Changes to a nanobody against a bacterial transcriptional regulator

The target was a helix-turn-helix transcriptional regulator from Sutterella wadsworthensis.

Target sequence: MTQTEHQQLKDYEFLRPAEAALYMRIGRTTLWRWAKERKSFPKPIKMGSTVTVFRRSELDAYLKSLEGERLAAS

Starting nanobody, numbered sequentially along its chain: EVQLVESGGGLVQPGGSLRLSCAASGVTSSNDDVGWFRQAPGKGREFVATHYIEGGGVRTNYADSVKGRFTISRDNAGNSVYLQMNSLRAEDTAVYYCLFLVRVGSGGEIYKAYWGQGTQVTVSS

Predicted structure:
Amino acid sequence: MTQTEHQQLKDYEFLRPAEAALYMRIGRTTLWRWAKERKSFPKPIKMGSTVTVFRRSELDAYLKSLEGERLAAS
Amino acid sequence: EVQLVESGGGLVQPGGSLRLSCAASGVTSSNDDVGWFRQAPGKGREFVATHYIEGGGVRTNYADSVKGRFTISRDNAGNSVYLQMNSLRAEDTAVYYCLFLVRVGSGGEIYKAYWGQGTQVTVSS
């Protein structure tokens, strides 16, 4: 229940690229590369070329999917 | 509690005009970034226009497909956003949604996003 409550709060939050990269603990160049190249990477809301925001809950789901793949490969 | 209501959609002939409105309640400042998106049947949601804040000033930007025909504006209080759509074409047929990105905290890098329910625009002979 506590995890579900935190997930619901995060569903309303969107992060600019710098904060998204920090949240995921990756570089900004890596963030953009993953967004461009990986079909499973969350698609951001883009308002033209000037405002781009990523949904925090989707970033969380993506990170969890990577953890699952890592555990299955070990 | 932010709530958004779009209005102004309808049926119009090619070459006609419509003005969409997005009325926001619970908006606390004019520092939000706002925009219009649209979704045609069987397609993904696509960007149309934005009214945003950069460098302390208001800026606008448009998708290439609507430049010169559509104009986004916002009232003085910031509670309503408009999309003036002129020279409408069949390919403009879509459900139009407004989006408010409301800044949270002092950093300016985190938003709460609010979407309207959508208003149908149909351009047909």

All structures and all shifts in binding described here came from computation, and none from experiment.

The first variant changed Y52F in the nanobody's CDR2, and it ranked far lower than the starting design, which served as the baseline. Y52 had rested against the target's T50 and V51. Phenylalanine keeps that ring and lacks only the hydroxyl, yet the variant could not be placed on the target with confidence. No hydrogen bond to the target had been seen for the hydroxyl, so the contacts left the size of the loss unexplained.

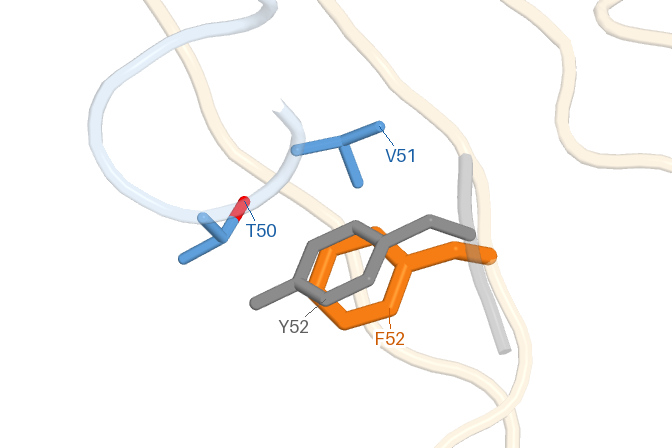
Y52F laid onto the baseline pose near target T50 and V51, with the old side chain in gray, the new one in orange and target residues in blue. Here and below, any dashes link polar atoms that lie close in one sampled model; only those that persist from model to model count as bonds in the text.

With Y111E and K112W together in CDR3, computed binding fell sharply. Y111 had formed a backbone hydrogen bond with target F14, hydrogen bonded to target R16, and lain against R16 and V53. K112 had leaned on target Y12. Glutamate put a charge into a partly hydrophobic site, while tryptophan replaced a flexible, positive side chain with a bulky ring system. Either could have done the damage, and no reliable pose emerged to distinguish them.

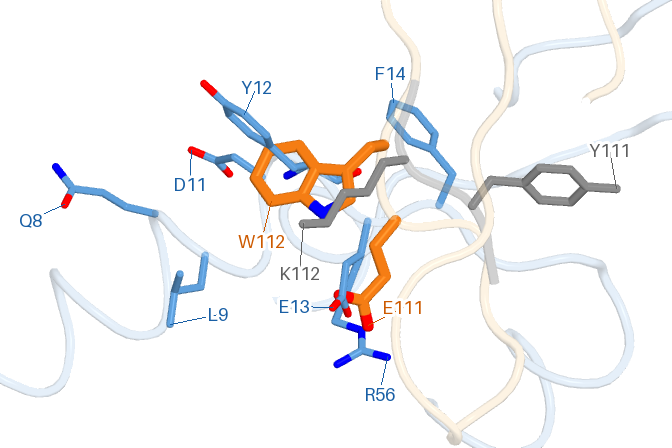
Y111E and K112W laid onto the baseline pose, with target residues including Y12, E13 and F14.

R103V, also in CDR3, ranked far below the baseline. R103 had sat close to target R16, and removing one of two neighboring positive charges would ordinarily relieve repulsion. Here the predicted binding mode became uncertain instead. The contacts did not account for this, although the arginine may have helped to shape the loop.

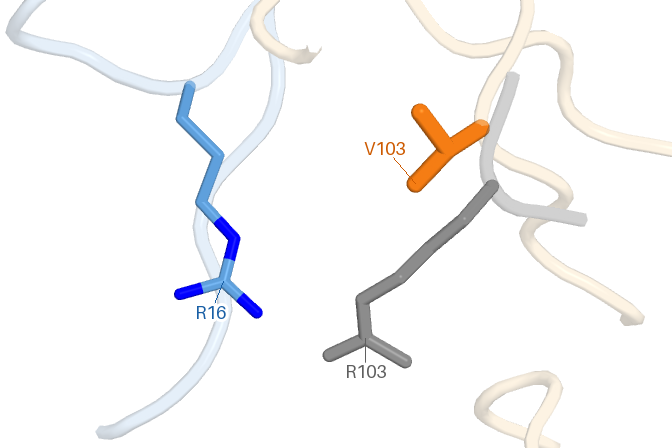
R103V laid onto the baseline pose beside target R16.

Shortening a CDR3 side chain with L101V sent computed binding steeply down. L101 had nestled against M47 and V53, hydrophobic residues on the target's strands. Valine is also hydrophobic, but it is a carbon shorter and branches next to the backbone. It may have been unable to fill the same space, though the modelled complex was too uncertain to show this.

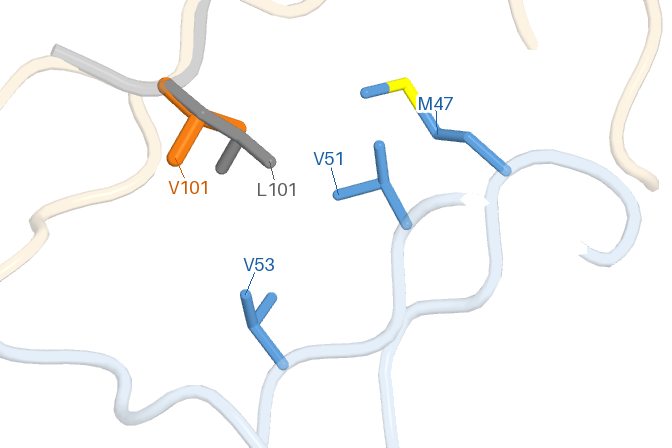
L101V laid onto the baseline pose among target M47, V51 and V53.

The next variant combined L101F with Y111F and ranked much lower, without a dependable pose. At position 101, a rigid ring replaced the leucine that had fitted against target M47 and V53, and it may have crowded them. At position 111 the ring stayed, but the hydroxyl available for bonding to target R16 was gone. The loss could not be assigned to either change alone.

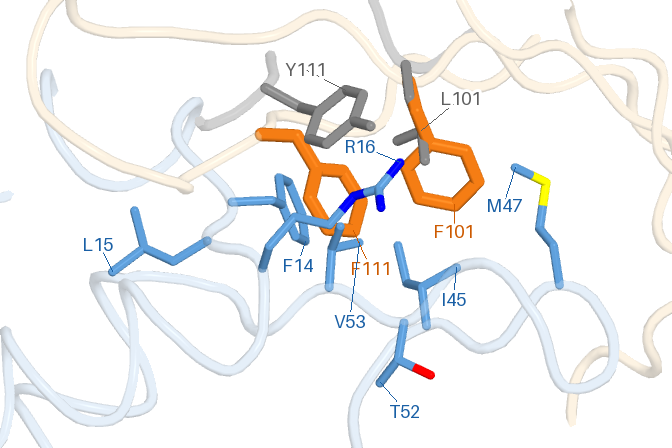
L101F and Y111F laid onto the baseline pose, with target residues including F14, R16, M47 and V53.

Y52A paired with R103Q also lowered computed binding by a wide margin. Alanine removed the ring that had covered target T50 and V51, and glutamine removed the positive charge near target R16 while remaining long and polar. The variant's position on the target was unresolved. Both sites had already proved sensitive to single changes, so either might have been responsible.

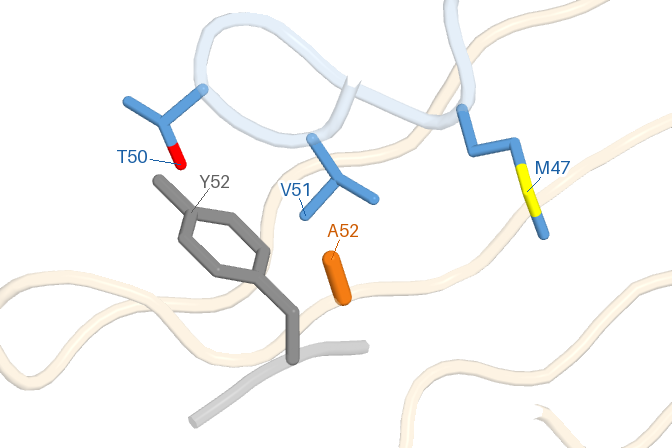
Y52A with target M47, T50 and V51.

For Y52I with K112V, the ranking was lower, though the drop was less severe than the earlier ones. Both changes introduced branched hydrophobic side chains, one in place of the ring against target T50 and V51, the other in place of the lysine against target Y12. Again no trustworthy pose was obtained. Phenylalanine, alanine and isoleucine had now all appeared at position 52 in lower-ranking variants, though only phenylalanine had been tested alone.

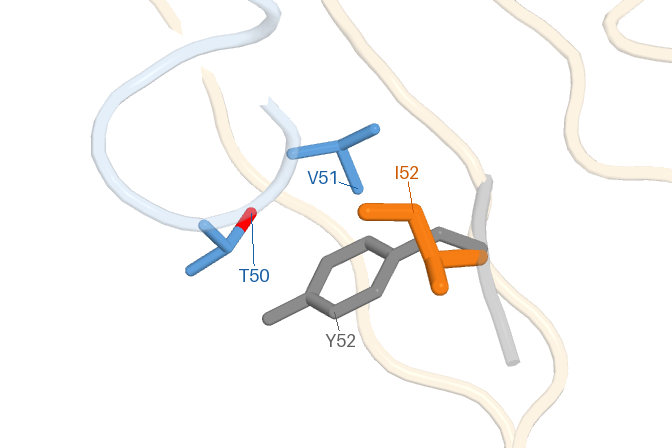
Y52I laid onto the baseline pose next to target T50 and V51.

Computed binding went far down when G35S in CDR1 accompanied Y111F. G35 had only grazed target M47, and serine added a polar side chain near that hydrophobic residue, where there may have been little room. Y111F again removed the hydroxyl near target R16. With two changes and no well-defined complex, the cause stayed open.

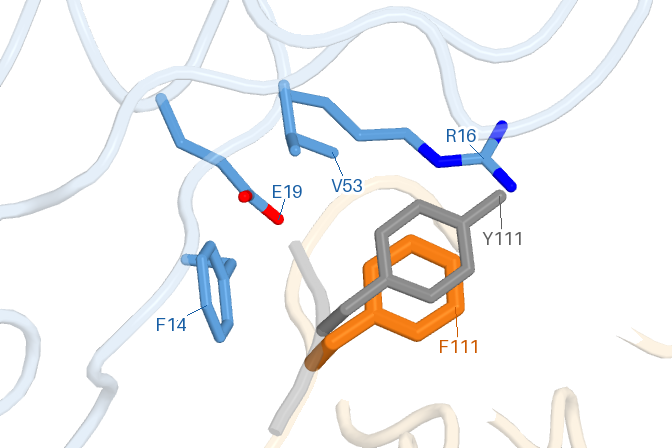
Y111F with target F14, R16, E19 and V53.

A variant carrying L101I and Y111T ranked well below the baseline, by a large margin, and could not be docked reliably. Isoleucine has the same volume as leucine but branches differently, which may have spoiled the fit against target M47 and V53. Threonine replaced the ring lying on target R16 and V53 with a small polar group. Their effects could not be separated, and the starting design remained the baseline.

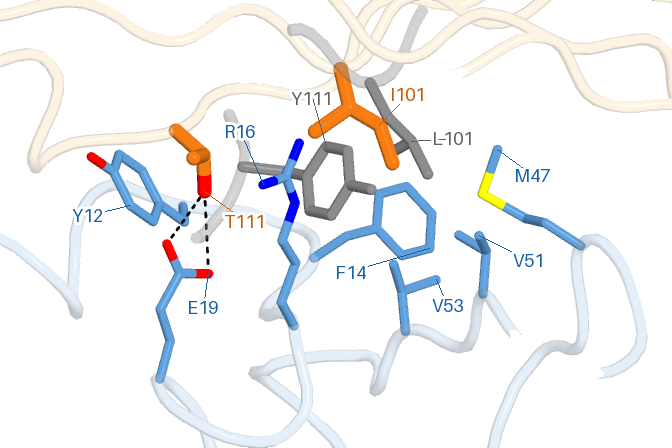
L101I and Y111T with target residues including F14, R16, M47 and V53.

E109N and I110G, at adjacent CDR3 positions, raised computed binding. E109 had formed a backbone hydrogen bond with target R16, whereas N109 lay against target E19. I110 had pressed against target E13 and L15, whereas G110 only brushed Y12 and F14. The altered partners suggested that the loop had shifted. Glycine may have let the backbone settle differently, and losing a negative charge may have helped near the target's glutamates, but neither change was tested alone. Both were carried into the new baseline.

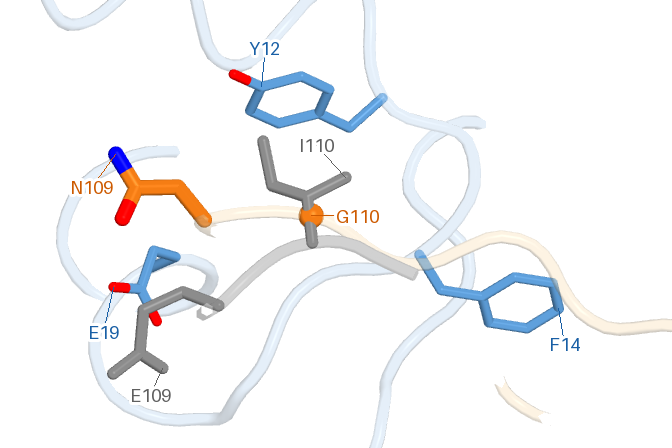
E109N and I110G near target Y12, F14 and E19, with the old binder laid onto the new pose.

On that background, V34Y in CDR1 ranked far lower. V34 had made only marginal contact with target M47, and the variant had no convincing pose, so the interface offered little explanation. This position usually points into the core of a nanobody, where a tyrosine may have been too large.

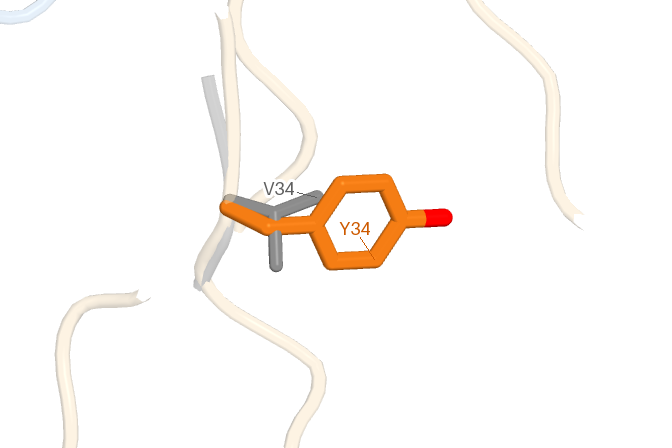
V34Y laid onto the baseline pose, with no target residue close enough to be drawn.

Computed binding went up with N109R and K112R in CDR3. N109 had lain against target E19, while the longer arginine lightly touched E5, Q8, L9, Y12, L15 and E19. K112 had by then formed a salt bridge with target E13, and R112 preserved it. Elsewhere in the loop, the nanobody's S106 gained a hydrogen bond, involving backbone, to target Y12. Added positive charge plausibly suited this acidic region, although the gain could not be credited to one arginine. Both joined the baseline.

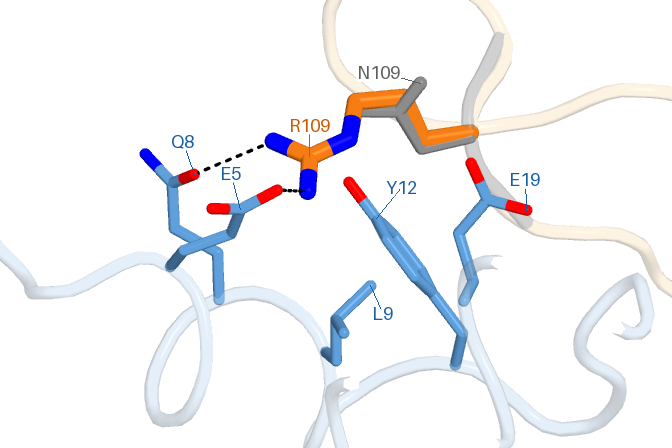
N109R with target E5, Q8, L9, Y12 and E19.

Y111V, made alone, ranked higher than that baseline. Valine lost the tyrosine's hydrogen bond to target R16, but it kept the backbone hydrogen bond with target F14 and still lay against F14, R16 and V53. The nanobody's R109 also gained firmer contact with target L9, perhaps because the smaller residue let the loop seat more closely. Neither the ring nor its hydroxyl was therefore needed in this setting. The earlier losses involving position 111 had all included a second change and preceded the changes at 109 and 110, so they had never shown tyrosine to be essential. V111 was carried forward.

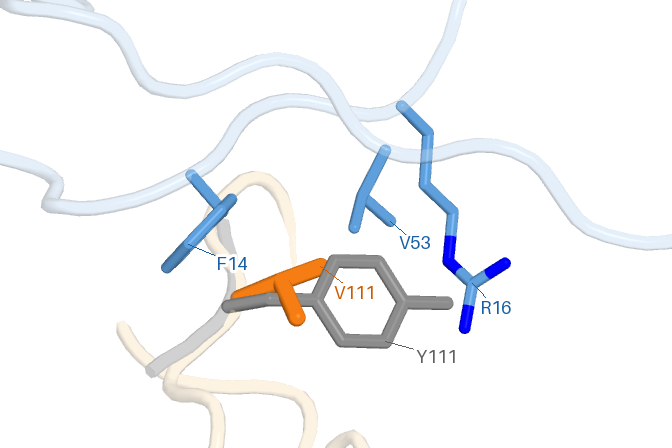
Y111V with target F14, R16 and V53.

Combining T50D in the nanobody's CDR2 with G110A in CDR3 brought a large fall in computed binding, and the pose became uncertain. The nanobody's T50 had sat against target M47, and aspartate beside methionine would probably have buried a charge without a partner. G110 had only skimmed target Y12 and F14, but alanine could have restricted a backbone shape open to glycine. Either explanation remained possible.

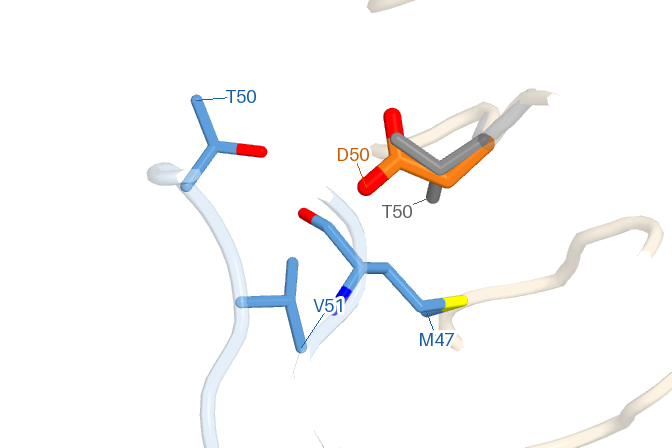
The nanobody's T50D laid onto the baseline pose near target M47, T50 and V51.

The single change L101W ranked far lower and gave no credible complex. Tryptophan was probably too bulky for the space that leucine had occupied against target M47 and V53. Smaller, differently branched and larger replacements had all featured in poor variants, with valine and tryptophan each tested alone. That pattern suggested a site selective for shape as well as hydrophobicity.

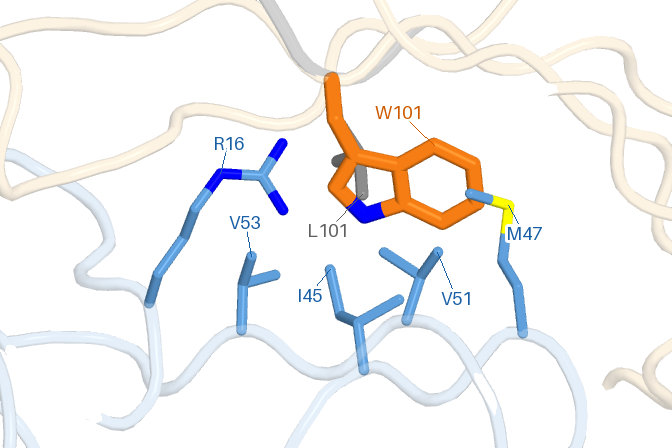
L101W laid onto the baseline pose among target R16, I45, M47, V51 and V53.

With R109F, computed binding dropped greatly. In the baseline, R109 had come to form a salt bridge with target E5 and a hydrogen bond to Q8, while lying along L9. Phenylalanine rested against target Y12 and E19 instead. Its ring could supply neither charge nor hydrogen bond donors, which probably explained why the new contacts did not compensate.

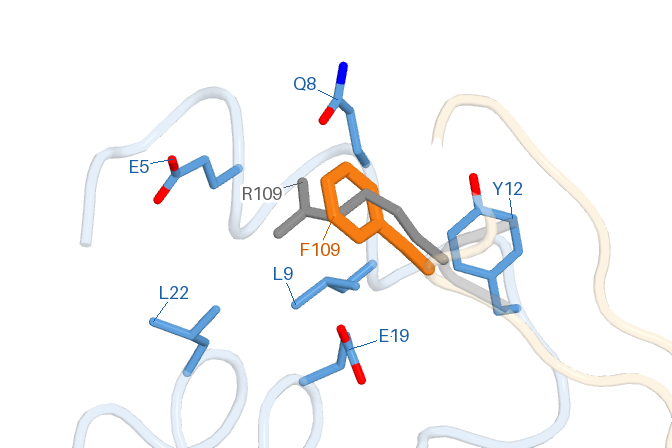
R109F with target E5, Q8, L9, Y12, E19 and L22.

The best design overall was the baseline established by Y111V. It differed from the start by E109R, I110G, Y111V and K112R, ranked far higher, and had a confidently predicted interface.

Final nanobody: EVQLVESGGGLVQPGGSLRLSCAASGVTSSNDDVGWFRQAPGKGREFVATHYIEGGGVRTNYADSVKGRFTISRDNAGNSVYLQMNSLRAEDTAVYYCLFLVRVGSGGRGVRAYWGQGTQVTVSS

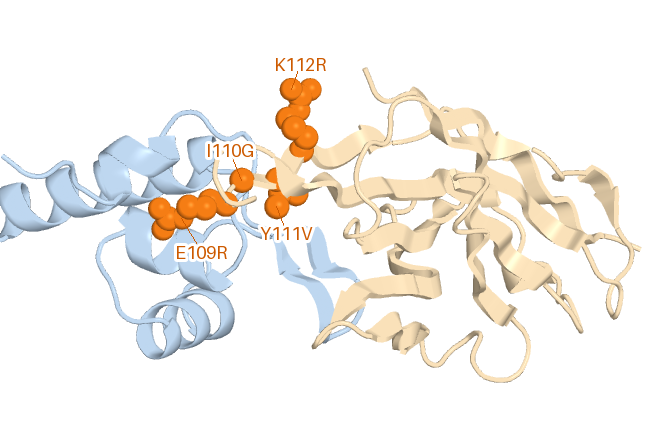
The whole final complex, with the target in pale blue, the nanobody in pale orange and the side chains that differ from the start as orange spheres.

The predictions favored a binder that covered the hydrophobic face of the target's strands. Target M47 was central, surrounded by the nanobody's F37, F47, T50, L99 and L101, with L101 also reaching target V53. Leucine was the preferred shape at 101, and tyrosine was preferred at 52, against target T50 and V51. Target R16 was met by a salt bridge from the nanobody's D33, and R103 was best retained despite its nearby like charge.

The modelled gains came from positions 109 to 112 of CDR3. The predictions favored arginine at 109, long and positive enough to engage target E5, Q8 and L9, and a compact hydrophobic valine at 111, with its backbone bonded to target F14. Glycine at 110 and arginine at 112 belonged to the best design, though neither was tested alone. The predictions argued against resizing L101, removing the hydroxyl of Y52, replacing R103 with valine, or putting an aromatic ring at 34 or 109, and they suggested more tentatively that new polar or charged groups be kept away from target M47.